# Side-chain replacements in a nanobody against a KARI Rossmann domain

The starting design is a 112-residue nanobody directed at a KARI N-terminal Rossmann domain-containing protein from Bacillales.

Target sequence, possibly one domain of the protein: MNDKEFEQLILKCYSNKTVAILGYQDNGGQQRANFLRNHGINVVIGLRIGDENWGLAEQDGFTVLPVWEAAELSQVAQVW

Starting nanobody: EVQLVESGGGLVQAGGSLRLSCVASGINISSDLMAWYRQPPGNERDWVATILMSVTLYADSVKGRFTVSRDNAKNTLYLQMNSLEPEDTATYYCWDGFTDIWGQGTLVTVSS

Modelled complex:
């Protein structure tokens, strides 16, 4: 699969959509959130109030919301 | 530990069918970029098929004959291979593109 086919696949799956990543663990939500953002997809992070990763997600440049708000805002939600 | 384990390979006559399975453990693959690759004997690993969300993409050599699918309840990726040709003989590998994890492969041999 070449780079052009890959970019077309990403656009087909996510174009004009906000993706909520629910959870921000290493080898889970972190990796997937960064992957999607690096390909131009609008990503928000959904965490429970008081989650230990809240500050880290904000430091990495993501908008962070409570889980229910992130899910309501998004067209695609992915649990990690 | 995180694993992808392929199965379902074997010896089959040309024109036959096989279904490969790739069972994931230690990760949830339900929304991941997943692909099948194959390595013919003595050759490089070639891309076969990709799935992301519900969207699929195929190499020209397998279009219309192979179907990639995913069963989220079983955390399993499938490759349905129909109308098999001797050129399809290879070790087939499952790959998670978000995590860059590979399975160990399952051998498919297509005899004429």
């Amino acid at each position: 699969m070449n780079d052009k086919e890959f970019e077309q696949l990403i656009l087909k799956c996510y174009s004009n959509k906000t993706v909520a990543i629910l959870g921000y663990q290493d080898n889970g939500g972190q990796q997937r959130a960064n992957f999607l953002r690096n390909h131009g997809i609008n990503v928000v992070i959904g965490l429970r109030i008081g989650d230990e990763n809240w500050g880290l997600a904000e430091q990495d440049g993501f908008t962070v919301l409570p889980v229910w708000e992130a899910a309501e805002l998004s067209q695609v939600a992915q649990v990690w | 530990e995180v694993q992808l384990v392929e199965s379902g390979g074997g010896l089959v006559q040309a024109g036959g069918s096989l279904r490969l399975s790739c069972v994931a453990s230690g990760i949830n693959i339900s929304s991941d970029l997943m692909a099948w690759y194959r390595q013919p004997p003595g050759n490089e690993r070639d891309w076969v098929a990709t799935i992301l969300m519900s969207v699929t993409l195929y190499a020209d050599s397998v279009k219309g004959r192979f179907t990639v699918s995913r069963d989220n309840a079983k955390n399993t990726l499938y490759l349905q291979m129909n109308s098999l040709e001797p050129e399809d003989t290879a070790t087939y590998y499952c790959w998670d593109g978000f995590t860059d994890i590979w399975g160990q492969g399952t051998l498919v041999t297509v005899s004429s």

All structures and binding effects described here are computed, and none has been measured. Residues are numbered sequentially along each chain, without an antibody numbering scheme.

The nanobody's CDR2 residues Leu52, Met53, Val55 and Leu57 lie along the target helix bearing Glu5, Leu9, Lys12, Cys13 and Tyr14, while its Trp47 and Thr50 meet target Met1. In CDR1, Ser31 touches target Gln78, Asp32 forms a salt bridge with target Arg32, and Leu33 rests against target Phe6 and Phe35. From CDR3, Phe98 contacts target Arg32 and Phe35.

## Asp32Trp

Asp32Trp is predicted to weaken binding greatly, and the mutant has no reliable pose. A bulky, neutral indole cannot replace the carboxylate's salt bridge to target Arg32, so lost charge pairing, crowding or both may be responsible.

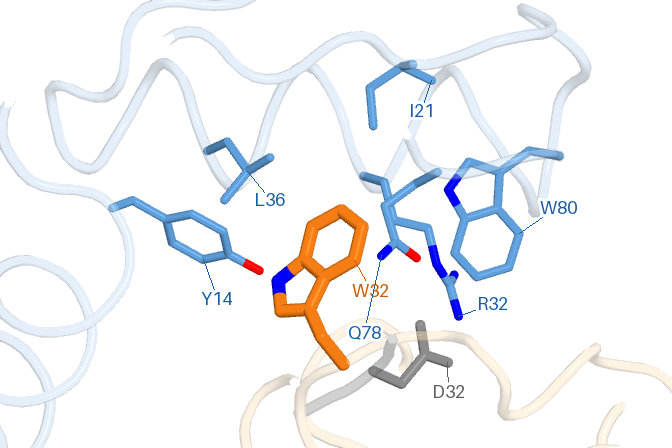
Asp32Trp near target Arg32, Gln78 and Trp80, with the old side chain in gray, the new one in orange and target residues in blue. Here and below, any dashes link polar atoms that lie close in one sampled model; the description keeps to bonds found in a majority of the models.

## Ser31Arg, Asp96Ser, Phe98Trp and Thr99Val

This mutant comes out far behind the starting design in the prediction and cannot be placed with confidence. It adds positive charge and removes negative charge in loops near target Arg32, and enlarges the ring beside target Phe35. Any of these changes could contribute.

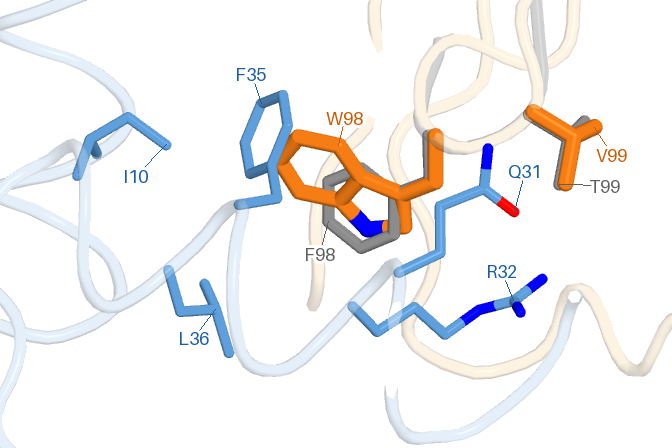
Phe98Trp and Thr99Val, laid onto the earlier design's pose, with target Gln31, Arg32 and Phe35.

## Ser31Tyr, Ser54Asp, Leu57Met and Phe98Ile

Computed binding goes up sharply with these replacements, and the mutant becomes the best design so far. Tyr31 keeps serine's contact with target Gln78, reaches Trp80 and hydrogen-bonds to the backbone of Val79. Met57 trades target Met1 for Leu9 while staying against Glu5. Ile98 adds target Gln31 to its neighbors, and position 54 makes no lasting contact before or after.

Elsewhere, Thr50 gains target Leu9 and Leu52 gains target Ile10. The broader packing plausibly explains the gain, though this mutant cannot apportion the credit.

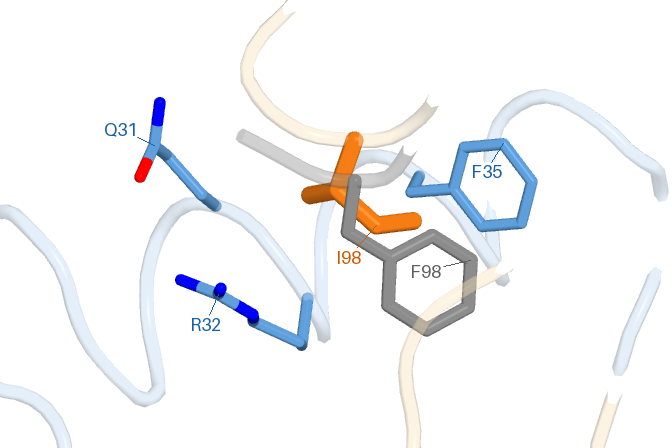
Phe98Ile beside target Gln31, Arg32 and Phe35.

## Leu33Met, Thr50Val, Val55Ile and Thr99Glu

Together these replacements are predicted to impair binding. Met33 extends beyond target Phe6 to Leu9 and Phe35, while Val50 and Ile55 keep their predecessors' partners. In CDR3, Glu99 turns a glancing contact into a salt bridge with target Arg32 and a hydrogen bond to target Asn27. The contacts look richer and do not explain the decline.

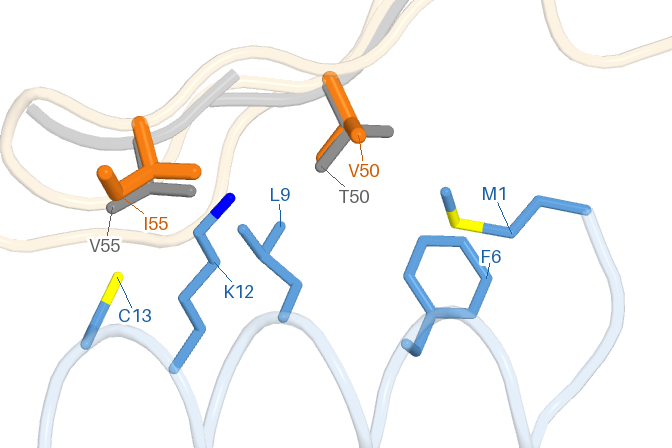
Val55Ile and Thr50Val with target Met1, Leu9, Lys12 and Cys13.

## Leu52Val and Thr99Ser

The pair is predicted to diminish binding severely, leaving no dependable pose. Leu52 spans target Leu9, Ile10, Cys13 and Tyr14, whereas Thr99 only grazes target Gln31 and Arg32. Valine's shorter reach across that hydrophobic patch is the likelier cause, although it is not tested alone.

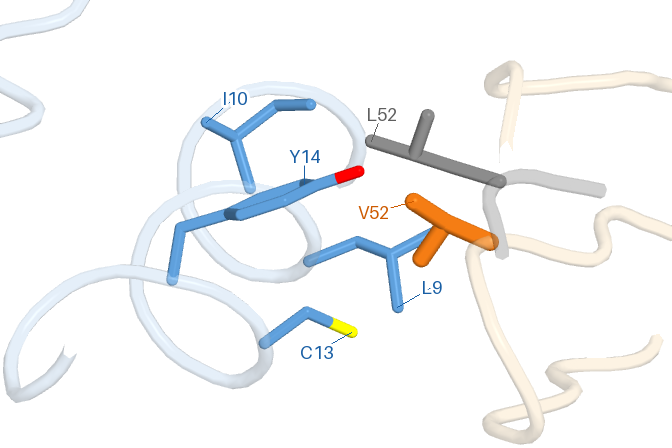
Leu52Val facing target Leu9, Ile10, Cys13 and Tyr14.

## Asn28Ile and Thr50Ala

This mutant comes out ahead in the prediction and is now the best design so far. In CDR1, Ile28 replaces a polar amide with hydrocarbon against target Trp80. Ala50 keeps target Met1 but releases Leu9, which the binder's Leu33 picks up, and framework Trp47 gains target Glu5. A better hydrophobic match at 28 or closer seating at 50 could account for the result.

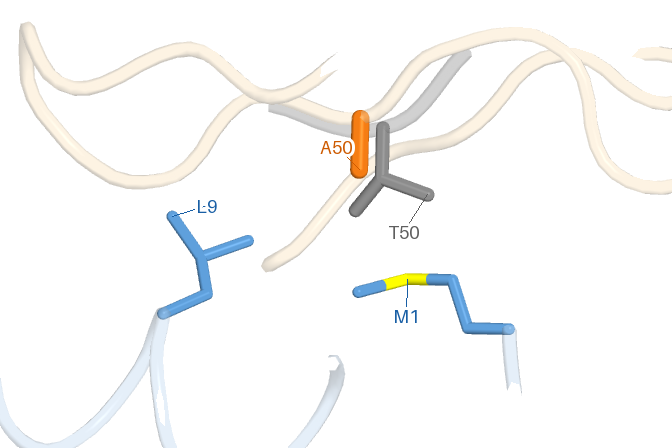
Thr50Ala beside target Met1 and Leu9.

## Leu33Phe

With Leu33Phe, computed binding goes down. The ring retains leucine's contacts with target Phe6 and Leu9 and adds Met1 and Phe35. Touching more residues need not mean fitting better, and the ring may be too large for this space.

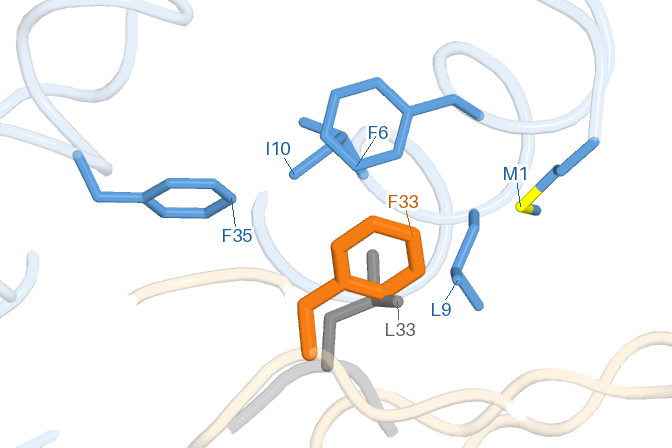
Leu33Phe among target Met1, Phe6, Leu9 and Phe35.

## Tyr31Leu, Leu33Tyr, Leu52Ile and Ile98Met

These replacements are predicted to weaken binding substantially, and no trustworthy pose emerges. Leu31 lacks the hydroxyl available to tyrosine for bonding to target Val79, and Tyr33 brings bulk toward target Phe6. Ile52 and Met98 reshape hydrophobic contacts with the target's helices. The individual effects cannot be separated.

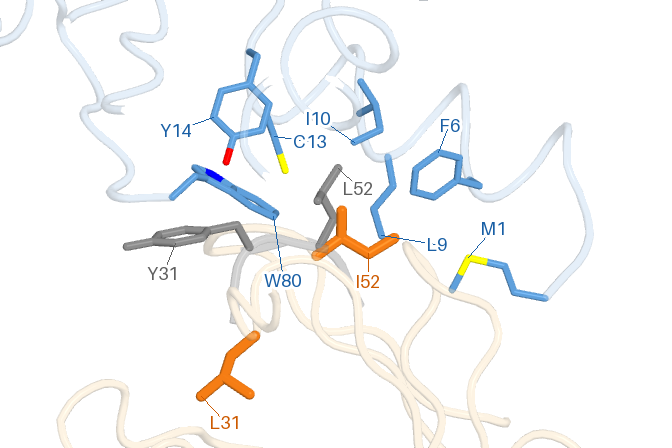
Leu52Ile and Tyr31Leu with target Leu9, Ile10, Cys13, Tyr14 and Trp80.

## Leu33Lys

Leu33Lys falls far behind in the prediction, with its placement on the target uncertain. Leucine sits against target Phe6 and Leu9, which offer no partner for a charge. The cost of burying lysine's ammonium group there is a likely explanation.

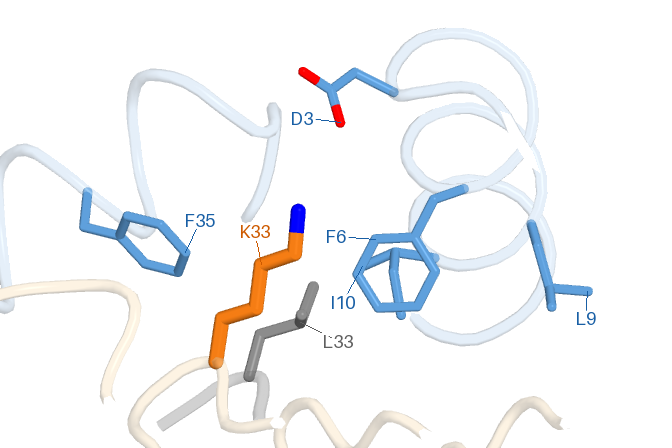
Leu33Lys near target Phe6, Leu9, Ile10 and Phe35.

## Ile28Thr and Leu33Tyr

Predicted binding weakens with this pair. Thr28 only brushes target Trp80 and Arg32, giving up isoleucine's packing on the indole. Tyr33 spreads from target Phe6 and Leu9 to Met1 and Phe35, as phenylalanine does, while Trp47 loses target Glu5. Both lost packing and excess bulk may contribute.

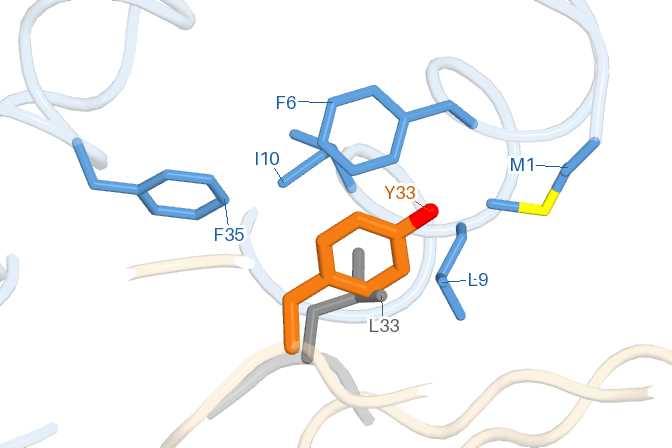
Leu33Tyr among target Met1, Phe6, Leu9 and Phe35.

## Leu33Pro

Leu33Pro is predicted to improve binding and is carried forward in the best design so far. Proline keeps target Phe6 and exchanges Leu9 for Phe35. Its compact, nonpolar ring may fit these aromatic residues without crowding them, and its restricted backbone may also steady CDR1.

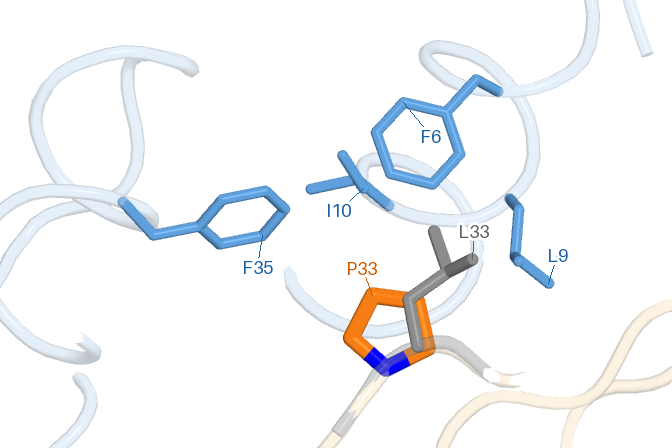
Leu33Pro with target Phe6, Leu9, Ile10 and Phe35.

## Val55Asn and Gly97Asp

Computed binding drops steeply for this mutant. Asn55 stays against target Lys12 and Cys13 but loses valine's contact with Leu9. Asp97, like glycine, only skims target Phe6 and Phe35, and Ala50 gains target Phe6. Both replacements put polar groups near hydrophobic surface, which probably outweighs the added contact.

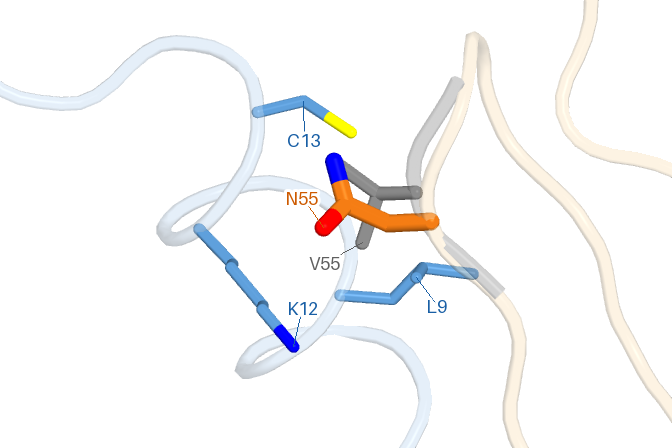
Val55Asn beside target Leu9, Lys12 and Cys13.

## Tyr31Asn and Met53Glu

These two are predicted to diminish binding. Asn31 still touches target Gln78 and Trp80 but loses the hydrogen bond to Val79. Glu53 keeps methionine's partners, target Cys13 and Tyr14, and adds a hydrogen bond to Tyr14, while Trp47 loses target Glu5. The new bond apparently does not compensate for the other changes.

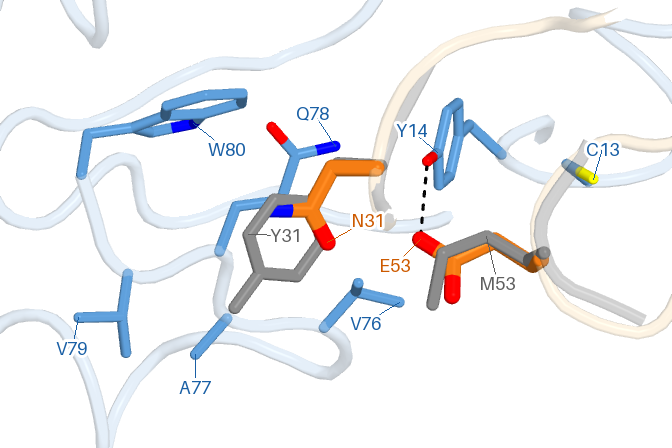
Tyr31Asn and Met53Glu with target Cys13, Tyr14, Gln78, Val79 and Trp80.

## Tyr31Lys

On its own, Tyr31Lys is predicted to impair binding heavily. Lysine retains target Gln78 but loses both the packing on Trp80 and the hydrogen bond to the Val79 backbone. This suggests that tyrosine suits the site by combining a broad ring with a hydrogen-bonding tip.

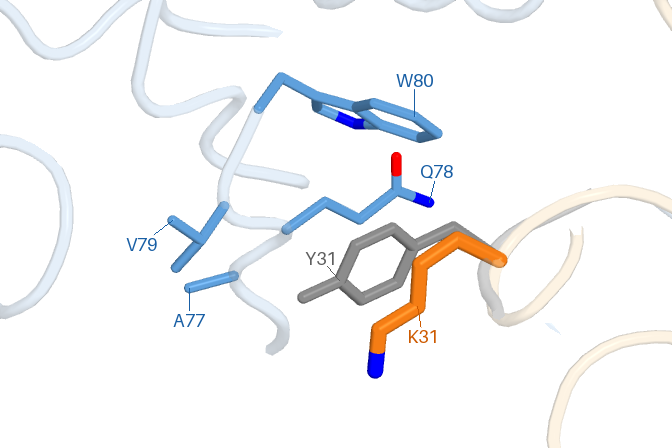
Tyr31Lys beside target Gln78, Val79 and Trp80.

## Leu52Pro

Leu52Pro sends computed binding far down. Proline abandons target Leu9, Ile10, Cys13 and Tyr14 and touches only Phe6. The effect spreads: Trp47 loses target Glu5, Ala50 loses target Met1, and framework Tyr37 loses a hydrogen bond to the Met1 backbone. Leucine appears to anchor this whole side of the interface, although proline may also distort CDR2.

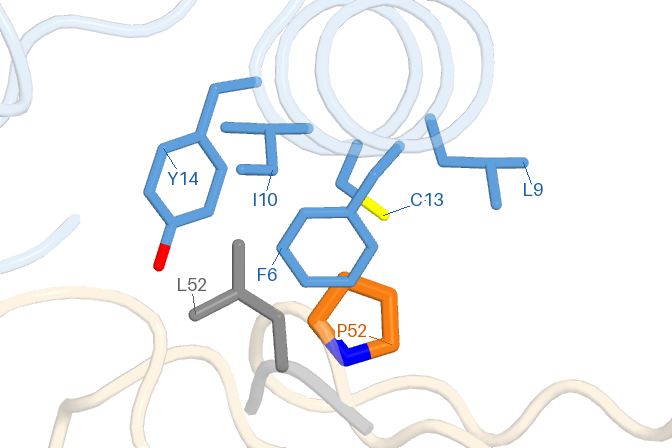
Leu52Pro with target Phe6, Leu9, Ile10, Cys13 and Tyr14.

## Ile98Phe

Restoring the original phenylalanine with Ile98Phe leaves the mutant behind in the prediction. Both side chains contact target Gln31, Arg32 and Phe35, so the partners alone do not explain the difference. The isolated comparison does support isoleucine here, perhaps because its smaller, branched shape fits the helix better.

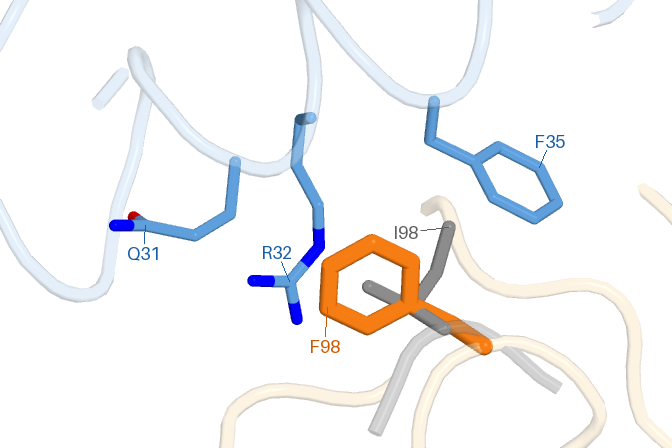
Ile98Phe beside target Gln31, Arg32 and Phe35.

## Ala50Glu, Leu52Ala, Met53Ile and Gly97Asn

This combination is predicted to weaken binding drastically and yields no credible pose. Ala52 removes most of the side chain covering the target's Leu9 to Tyr14 patch, and Glu50 introduces charge beside target Met1. Either could be costly, and any effects of Ile53 and Asn97 are obscured.

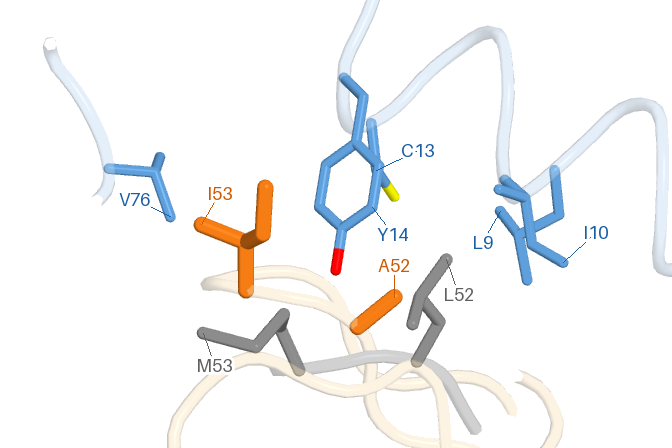
Leu52Ala and Met53Ile with target Leu9, Ile10, Cys13 and Tyr14.

## Pro33Tyr

Pro33Tyr comes out far behind in the prediction. Tyrosine adds target Met1 and Leu9 to proline's partners, Phe6 and Phe35. However, the binder's Tyr37 loses its hydrogen bond to target Met1, and its Trp95 loses target Phe6. A large ring here seems to displace neighboring contacts.

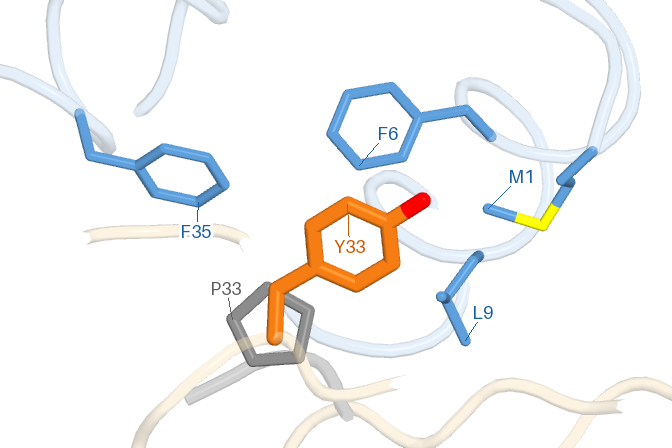
Pro33Tyr among target Met1, Phe6, Leu9 and Phe35.

## Asp32Glu, Ala35Val, Met53Ile and Met57Arg

Computed binding goes down by a wide margin. Glu32 preserves the salt bridge to target Arg32, and Val35 comes just within reach of target Phe6. Ile53 keeps target Tyr14 but loses Cys13. Arg57 keeps target Leu9, loses Glu5 and Gln8, and brings positive charge close to Lys12. Tyr31 also loses its bond to target Val79. Repulsion and reduced packing are plausible causes, though neither is isolated.

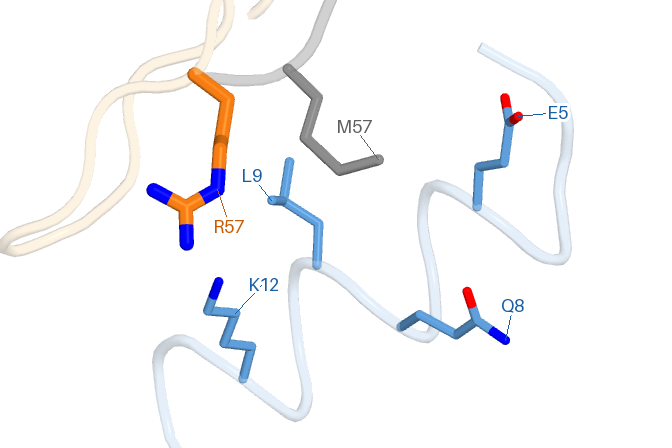
Met57Arg with target Glu5, Gln8, Leu9 and Lys12.

## The final design and what the target favors

The best design overall carries Asn28Ile, Ser31Tyr, Leu33Pro, Thr50Ala, Ser54Asp, Leu57Met and Phe98Ile. It comes out far ahead of the start in the prediction, with a confidently modelled interface.

Final nanobody: EVQLVESGGGLVQAGGSLRLSCVASGIIISYDPMAWYRQPPGNERDWVAAILMDVTMYADSVKGRFTVSRDNAKNTLYLQMNSLEPEDTATYYCWDGITDIWGQGTLVTVSS

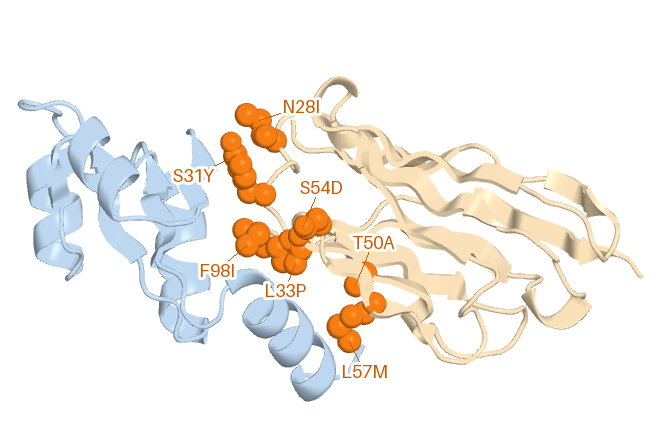
The final complex, with the target in pale blue, the binder in pale orange and side chains that differ from the start as orange spheres.

The predictions favor hydrophobic coverage of the target helix carrying Leu9, Ile10, Cys13 and Tyr14. Binder Leu52 is central, flanked by Met53, Val55 and Met57, with Tyr37, Trp47 and a small Ala50 near target Met1. Against target Phe6 and Phe35, they favor a compact proline at binder position 33, and isoleucine over phenylalanine at 98, beside target Gln31, Arg32 and Phe35.

At the target's C-terminal end, the favored residue is Tyr31, which packs against Trp80 and hydrogen-bonds to the Val79 backbone. Binder Asp32 supplies the negative partner for target Arg32. The support for Ile28, Ala50 and the residues flanking Leu52 is less direct, since they change only in combinations.

The predictions argue against aromatic bulk or lysine at binder position 33, lysine at 31, tryptophan at 32 and a shortened side chain at 52. More tentatively, they disfavor polar groups at 55 and 97 and positive charge near target Lys12. Throughout, they favor side chains that fit their site and preserve neighboring contacts over those that merely touch more of the target.